Researcher: The target is an ABM domain-containing protein: MFVDLSFFELEEGMQPEFEQAFRVLIAAAREAEGCVSSELVRLDEAQRYVWVERWVSREAHNAFNERLFGELLPRLPDFERYARRLVERDGEGYVVI

The starting nanobody, numbered sequentially along its chain, is: QVQLVESGGALVQPGGSLRLSCAASGFTSGIVRERWYRQAPGKEREWVAGIWAANNATSYEDSVKGRFTISRDDARNTVYLQMNSLKPEDTAVYYCAKLVRLPRGGYKEYWGQGTQVTVSS

Structure prediction before any mutation:
């Protein structure tokens, strides 16, 4: 099982808009071939989130990312206005235990 | 290797206009999203505008909306920022950033070195 972690920091007060937009992304991920689970976690740290994705393989995740960046995010352009990736915290890999 | 070079920064009077350019070399494909940021002296870098390659959808920071326009030229691998009705508070170093899909999977963001815009009477 392949796991991908993506971290976000929001502008203050944008949590409802961010979560509503993310419902579109999560719904698309959950219906994609090879998705085991997809969840947005609100962290205890203010204005921070992590997107936890579980996939049958790296290839299934990569296939979804083509749709994510090529179709889904371009149809949510205001998403860029209030959410930043914390790329230095991102991680991905295979389950070992 | 990808290199981004901004140009077009200048000294201009309030109410003036400038067009910034950001050209990429070393890649002719794989750019999925392009952004402009700016950093004024003593301030943190802030996002200004963005554009998606797939559909040319744009977004703008509130203080520049209606004054600035981001656009792309695919043939030249260049992104532009047209800045109209410039104000002293627009004074900053302007950076372009391009998100690129990597051939082996994943994405990487590349940054230019910046171009100085000064709005002063």
């Amino acid at each position: 099982m392949f796991v991908d972690l993506s971290f976000f920091e929001l502008e203050e007060g944008m949590q409802p808009e961010f979560e509503q937009a993310f419902r579109v992304l999560i719904a698309a991920a959950r219906e994609a071939e090879g998705c085991v689970s997809s969840e947005l976690v609100r962290l205890d740290e203010a204005q921070r989130y992590v997107w936890v994705e579980r996939w049958v393989s790296r290839e299934a995740h990569n296939a979804f990312n083509e749709r994510l960046f090529g179709e889904l995010l371009p149809r949510l352009p205001d998403f860029e206005r209030y959410a930043r990736r914390l790329v230095e915290r991102d991680g991905e890999g295979y389950v070992v235990i | 290797q990808v290199q981004l070079v901004e140009s077009g920064g200048a000294l201009v009077q309030p109410g003036g206009s400038l067009r910034l350019s950001c050209a990429a070399s070393g890649f002719t494909s794989g750019i999925v999203r392009e952004r402009w940021y700016r950093q004024a002296p003593g301030k943190e870098r802030e996002w200004v505008a963005g554009i998606w390659a797939a559909n040319n959808a744009t977004s703008y920071e509130d203080s520049v909306k209606g004054r600035f326009t981001i656009s792309r030229d695919d043939a030249r691998n260049t992104v532009y920022l047209q800045m109209n009705s410039l104000k002293p508070e627009d004074t900053a170093v302007y950076y372009c950033a391009k998100l690129v899909r990597l051939p082996r999977g994943g994405y990487k963001e590349y940054w230019g070195q910046g171009t100085q815009v000064t709005v002063s009477s």

Modeller: All structures and binding outcomes here are computed predictions, not measurements.

Researcher: The first candidate has histidine in place of Trp52, a CDR2 residue that rests against the target's Phe69, Leu73, Pro74 and Glu80 and hydrogen-bonds to that glutamate. Where does it land relative to the starting design, our baseline?

Modeller: Far below it in predicted binding. No reliable bound arrangement emerges, so there are no new contacts to read. Histidine's smaller, more polar ring probably cannot cover this largely hydrophobic helical patch as tryptophan does.

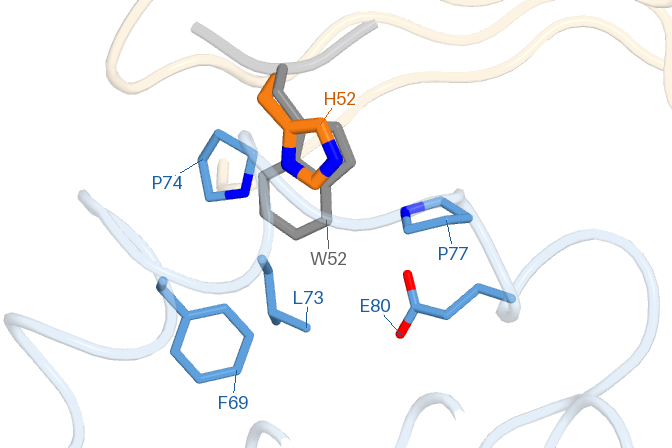
Histidine (orange) in place of binder Trp52 (gray), with target Phe69, Leu73, Pro74, Pro77 and Glu80 in blue. Dashes in these pictures mark polar contacts in a single prediction; only those that persist from model to model count as bonds in the text.

Researcher: In CDR1, Arg35 forms a salt bridge with the target's Glu80. Would lysine in place of Arg35 likely compromise the binder's hold?

Modeller: Unlikely; the predicted hold stays about the same. Lysine keeps the salt bridge, although binder Trp52 no longer leans on that glutamate. Either positive side chain seems to serve, and with no gain the baseline keeps arginine.

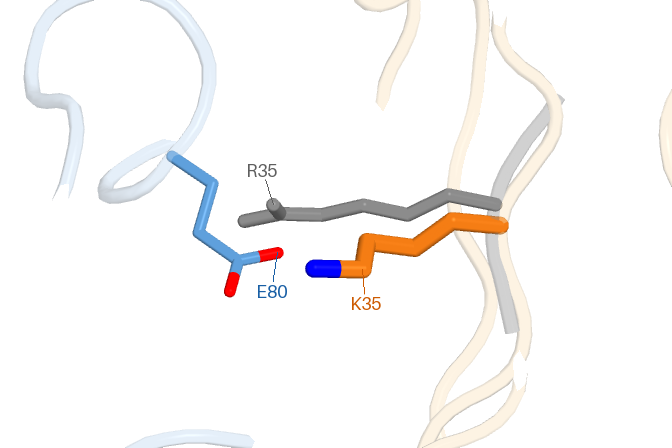
Lysine in place of binder Arg35, with target Glu80.

Researcher: Take histidine in place of Arg33 together with leucine in place of Trp52. Arg33, in CDR1, lies against the target's Glu80 and pairs with its charge, while binder Trp52 covers the patch around target Phe69. Does this weaken or strengthen the association?

Modeller: It weakens it greatly in the prediction, leaving no trustworthy placement for the binder. Losing the broad tryptophan ring is a plausible cause, as before, but the two edits cannot be separated here.

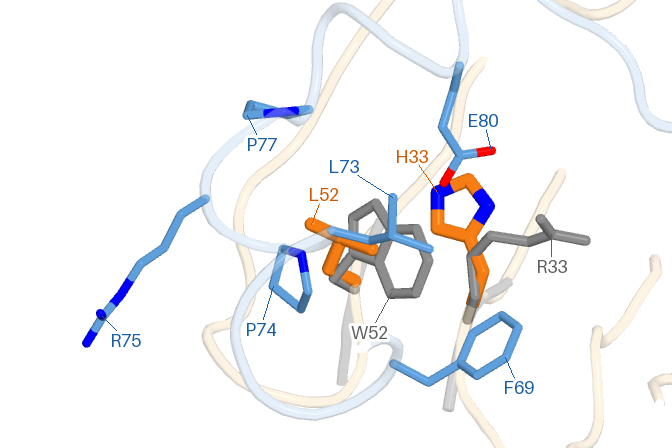
Leucine in place of binder Trp52 and histidine in place of Arg33, laid onto the earlier design's pose, with target Phe69, Leu73, Pro74 and Glu80.

Researcher: Judge serine in place of Arg33 alone, again replacing a binder salt bridge to the target's Glu80. Does binding drop?

Modeller: Yes, predicted binding drops. Serine hydrogen-bonds to that glutamate, and binder Val32 comes against target Phe69. A polar link survives, so the cost may lie in shrinking the side chain and losing arginine's hydrocarbon stem. The baseline is unchanged.

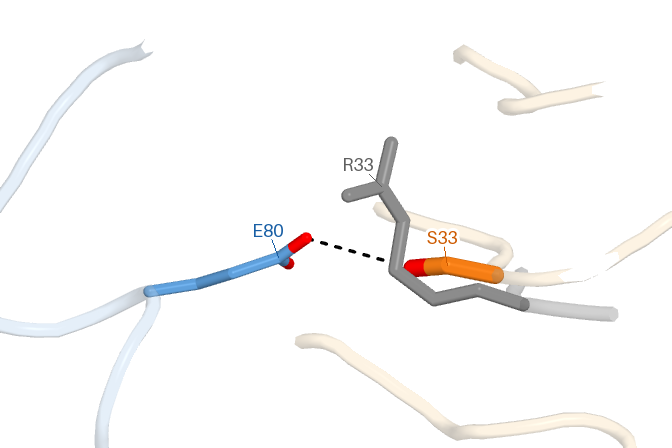
Serine in place of binder Arg33, with target Glu80.

Researcher: Next is lysine in place of Trp52 with histidine in place of Arg101. The binder's tryptophan covers the hydrophobic patch, and Arg101, in CDR3, makes a salt bridge to the target's Glu66. Does the pair improve recognition?

Modeller: No, modelled recognition becomes much worse, and the complex is too uncertain to describe. A flexible, charged lysine is probably a poor substitute for a flat ring on that patch, though the edit at 101 may contribute too.

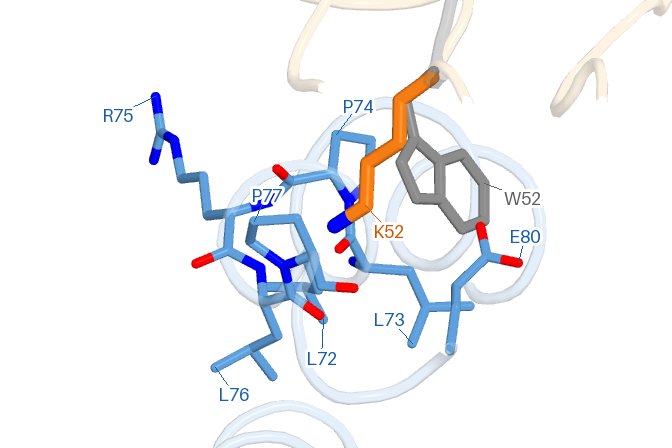
Lysine in place of binder Trp52, laid onto the earlier design's pose, with target Leu73, Pro74, Pro77 and Glu80.

Researcher: Gly106 in CDR3 has no consistent contact with the target. I'm tempted to drop arginine in place of Gly106 from the panel. Would that mean missing a better binder?

Modeller: Yes, keep it; it is predicted to bind better and becomes the baseline. The arginine only grazes target Asn62, but binder Arg104 gains a backbone hydrogen bond to that residue, and binder Arg35 settles against target Glu80. The benefit may be indirect, with the loop steadier once this flexible glycine is replaced.

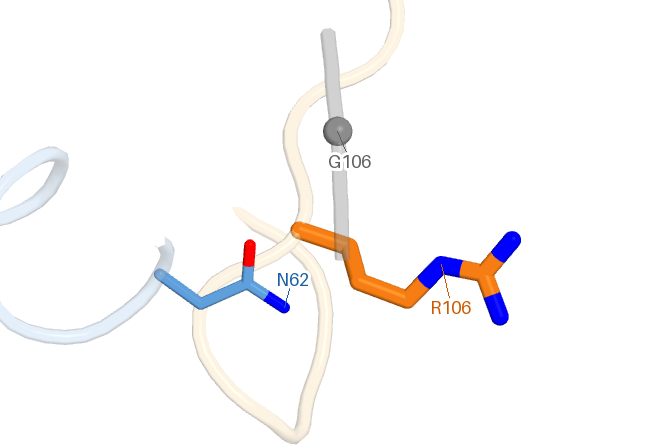
Arginine in place of binder Gly106, with target Asn62.

Researcher: Asn55 in CDR2 sits against the target's Pro74 and hydrogen-bonds to its backbone. Where does tyrosine in place of Asn55 land relative to the new baseline?

Modeller: Far below it, by prediction. Tyrosine instead contacts and hydrogen-bonds to target Arg75. Other contacts appear, including a salt bridge from binder Arg35 to target Asp78, but binder Ala57 and Ser59 lose their packing and hydrogen bond, respectively, to target Pro77. The bulky ring seems to push CDR2 out of its close fit.

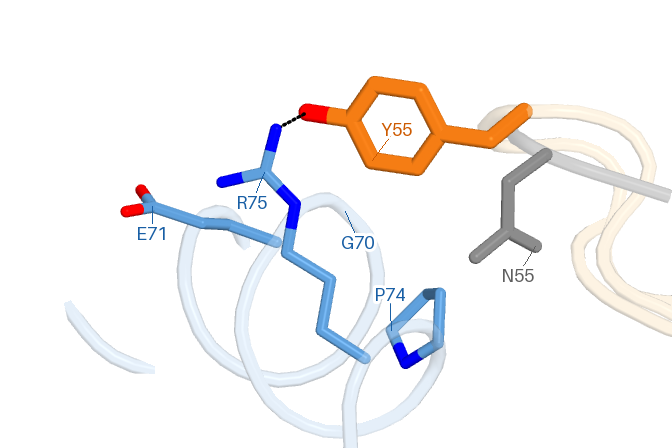
Tyrosine in place of binder Asn55, with target Gly70, Glu71, Pro74 and Arg75.

Researcher: The binder's Arg33 still makes its salt bridge with target Glu80. Would leucine in place of Arg33 likely compromise the hold?

Modeller: Unlikely; the hold is expected to tighten, and leucine joins Arg106 in the baseline. It only brushes target Glu80, and binder Arg35 loses its packing there, while binder Tyr107 makes a hydrogen bond to the backbone of target Asn65 that the previous baseline lacked. Since serine fared worse, I infer that nonpolar bulk matters more than charge at position 33.

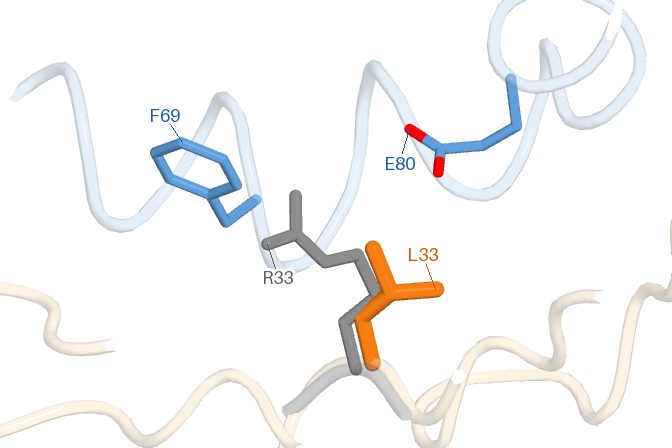
Leucine in place of binder Arg33, with target Phe69 and Glu80.

Researcher: Gly105 in CDR3 skims the target's Asn62, Asn65 and Glu66. Does arginine in place of Gly105 weaken or strengthen the association?

Modeller: It weakens the computed association. Arginine lies along target Asn62, Ala63 and Glu66 and forms a salt bridge with the last, yet binder Tyr107 loses its hydrogen bond to the backbone of target Asn65. Fitting a side chain here may disturb the loop more than the new contacts repay.

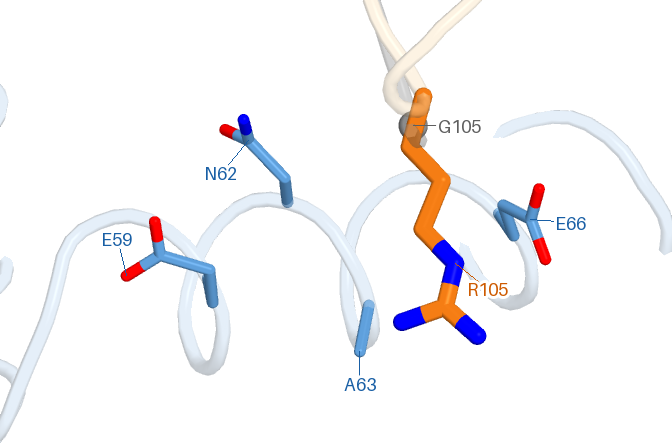
Arginine in place of binder Gly105, with target Glu59, Asn62, Ala63 and Glu66.

Researcher: Judge glycine in place of Asn55, the binder residue that rests on target Pro74 and bonds to its backbone. Does binding drop?

Modeller: Yes, predicted binding drops steeply. Glycine makes no lasting contact, and binder Trp52 loses touch with target Pro77. With tyrosine also faring badly, asparagine appears to offer both a suitable size and a hydrogen-bond donor for that backbone.

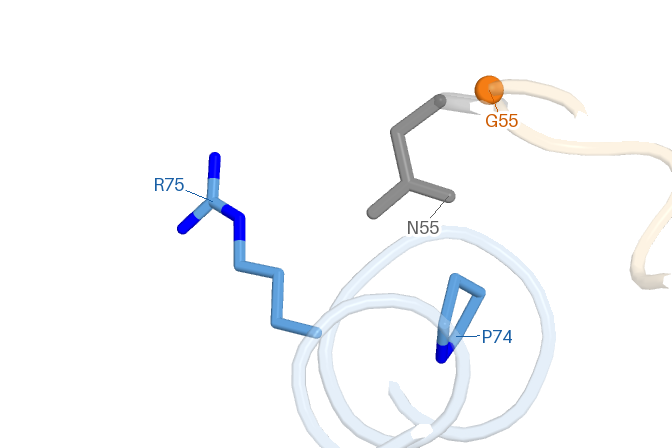
Glycine in place of binder Asn55, with target Pro74 and Arg75.

Researcher: Does asparagine in place of Gly105, where the binder lightly meets target Asn62, Asn65 and Glu66, improve recognition?

Modeller: No, recognition is predicted to worsen. Asparagine nestles against target Asn62 and hydrogen-bonds to its backbone, but binder Arg104 loses its own bond to that residue. Binder Tyr107 also loses both its hydrogen bond and its packing with target Asn65. Again, a side chain here seems to gain contacts at its neighbours' expense.

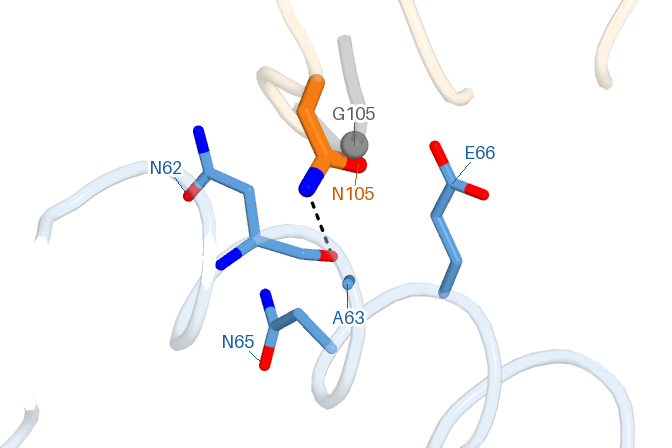
Asparagine in place of binder Gly105, with target Asn62, Ala63, Asn65 and Glu66.

Researcher: Another candidate has aspartate in place of Gly105 and leucine in place of Tyr107. The binder's glycine skims that same helix, while its tyrosine lies on target Asn65 and Phe69 and bonds to the former's backbone. Would dropping this pair mean missing a better binder?

Modeller: No, drop it; expected binding declines sharply. Aspartate contacts target Asn62 and hydrogen-bonds to Asn65, and leucine meets target Phe69 and Val87. However, the tyrosine's hydrogen bond is gone, binder Arg104 loses its bond to target Asn62, and binder Leu99 leaves target Phe69. CDR3 probably sits differently, though neither edit can be blamed alone.

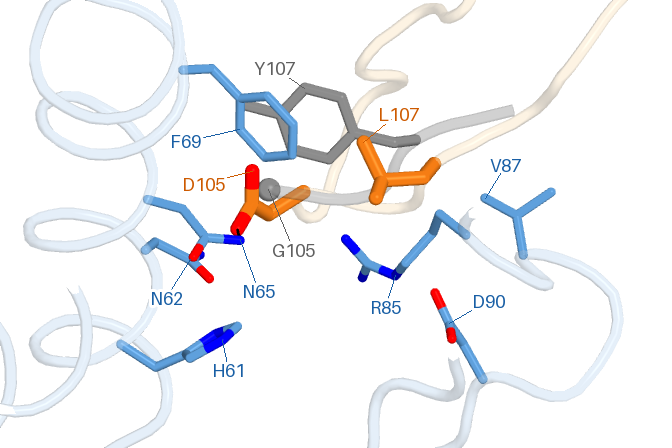
Leucine in place of binder Tyr107 and aspartate in place of Gly105, with the old binder laid onto the new pose beside target Asn62, Asn65, Phe69 and Val87.

Researcher: Now consider tryptophan in place of Leu99 and aspartate in place of Arg104, both in CDR3. The leucine contacts target Phe69, and the arginine has a backbone hydrogen bond with target Asn62. Where does this candidate land relative to the baseline?

Modeller: Above it in predicted binding, so both edits carry forward. Tryptophan keeps the contact with target Phe69, aspartate only grazes target Asn62, and binder Leu33 now rests against target Glu80. A larger aromatic surface may suit the phenylalanine, but the change of charge could also matter, and no candidate separates the two.

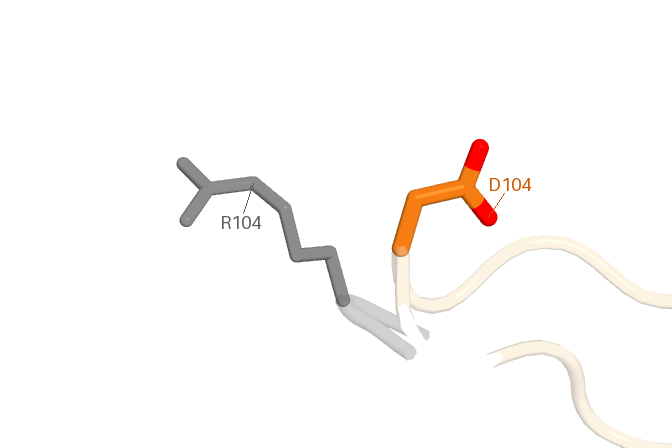
Aspartate in place of binder Arg104, with the old binder laid onto the new pose and no target residue near enough to draw.

Researcher: In this baseline, binder Arg35 pairs with target Glu80, and binder Arg106 just reaches target Glu92 on a strand. Would histidine in place of Arg35 plus glutamate in place of Arg106 likely compromise the hold?

Modeller: Yes, and severely, according to the prediction, which gives no dependable bound structure. Histidine is shorter and mostly neutral, so it probably cannot sustain the salt bridge, while the new glutamate could repel target Glu92. Either or both may be responsible.

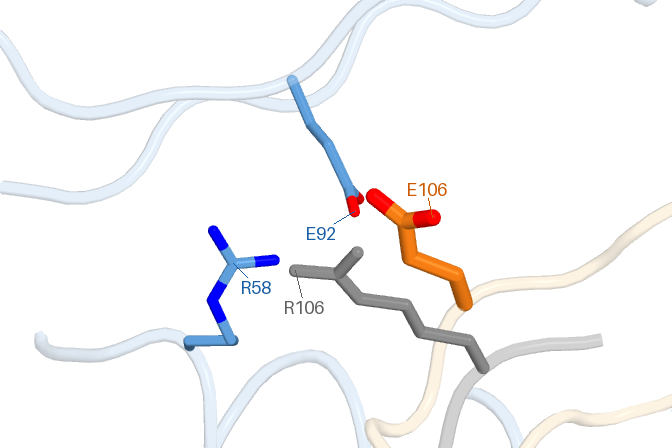
Glutamate in place of binder Arg106, with target Arg58 and Glu92.

Researcher: Glutamate in place of Arg35, alone, reverses the binder charge that pairs with target Glu80. Does it weaken or strengthen the association?

Modeller: It greatly weakens the modelled association. The glutamate pairs with target Arg84 instead. Binder Trp52 and Ser59 gain hydrogen bonds to target Glu80, but CDR2 loses packing on target Pro74 and Pro77. Given that lysine was tolerated, position 35 most likely needs a positive charge.

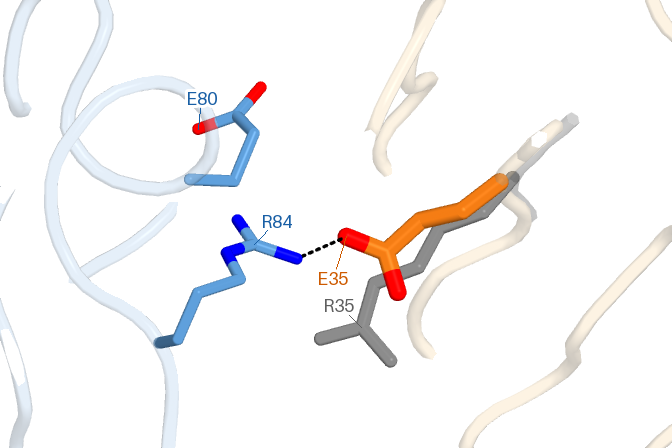
Glutamate in place of binder Arg35, with target Glu80 and Arg84.

Researcher: Ser59 in CDR2 hydrogen-bonds to the backbone of target Pro77. Judge glycine in place of Ser59: does binding drop?

Modeller: Yes, it drops in the prediction. Glycine keeps only a faint contact with that proline, and binder Trp52 comes away from target Glu80, although binder Val32 gains contact with target Phe69. The serine hydroxyl probably helps pin the loop in position, and it stays in the baseline.

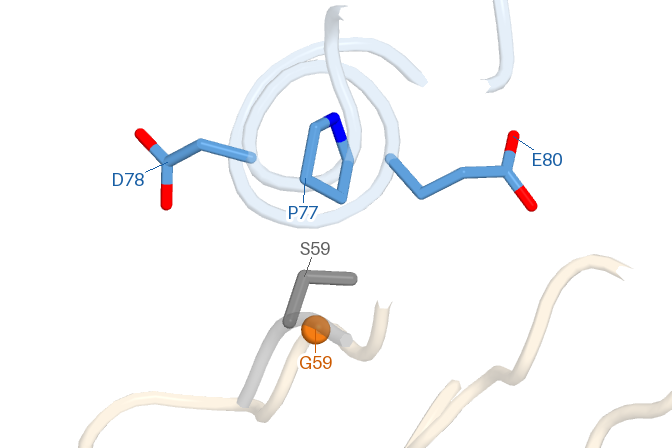
Glycine in place of binder Ser59, with target Pro77, Asp78 and Glu80.

Researcher: Its CDR2 neighbour Thr58 makes only glancing contact with target Pro77. Does proline in place of Thr58 improve recognition?

Modeller: No; predicted recognition is essentially unaffected. Proline makes the same marginal contact, suggesting that this side chain contributes little to the interface. The baseline keeps threonine.

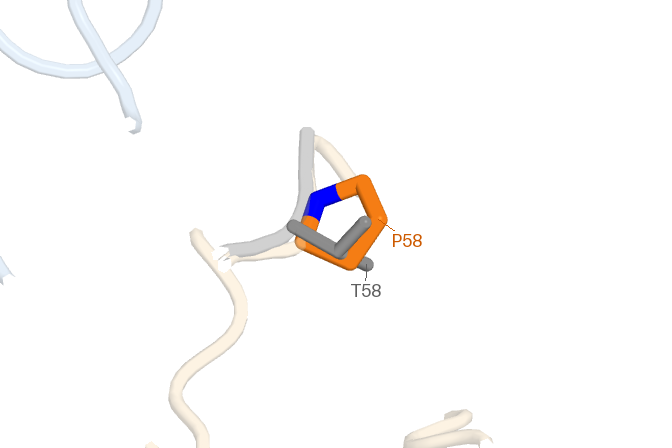
Proline in place of binder Thr58, with no target residue near enough to draw.

Researcher: Which design comes out best overall?

Modeller: The one with leucine in place of Arg33, tryptophan in place of Leu99, aspartate in place of Arg104 and arginine in place of Gly106. It is predicted to bind far better than the start, with a confidently modelled interface. Its sequence is: QVQLVESGGALVQPGGSLRLSCAASGFTSGIVLERWYRQAPGKEREWVAGIWAANNATSYEDSVKGRFTISRDDARNTVYLQMNSLKPEDTAVYYCAKWVRLPDGRYKEYWGQGTQVTVSS

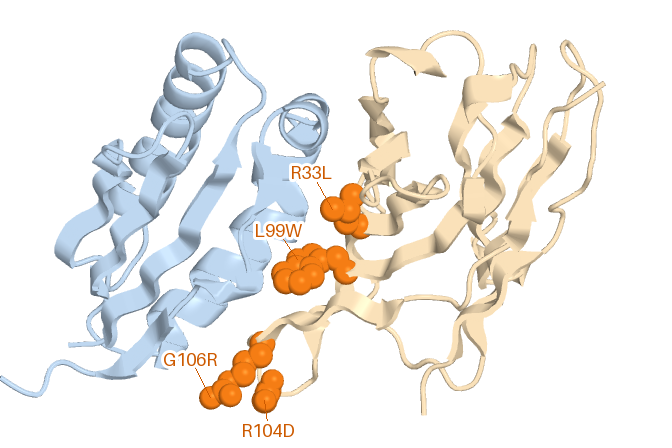
The whole final complex, with the target pale blue, the binder pale orange and the side chains that differ from the start as orange spheres.

Researcher: What does this target want from a binder?

Modeller: The predictions favor broad aromatic cover for its helical surface. Binder Trp52 spans target Phe69, Leu73, Pro74, Pro77 and Glu80, and every candidate replacing it fares far worse. Binder Trp99 and Tyr107 also flank target Phe69, though their edits appear only in pairs. Small polar side chains, the binder's Asn55 and Ser59, fasten CDR2 to the target backbone at Pro74 and Pro77.

Opposite target Glu80, the predictions favor arginine or lysine at binder position 35 and a nonpolar leucine at 33. In CDR3 they favor arginine over glycine at 106 but glycine at 105, which appears to preserve the bond from Tyr107 to the backbone of target Asn65.

They argue against smaller side chains at binder position 52, a bulky ring at 55, glycine at 55 or 59, serine at 33 and a negative charge at 35. They also warn against judging an edit by its new contacts alone, since an added salt bridge or hydrogen bond can displace more useful ones nearby.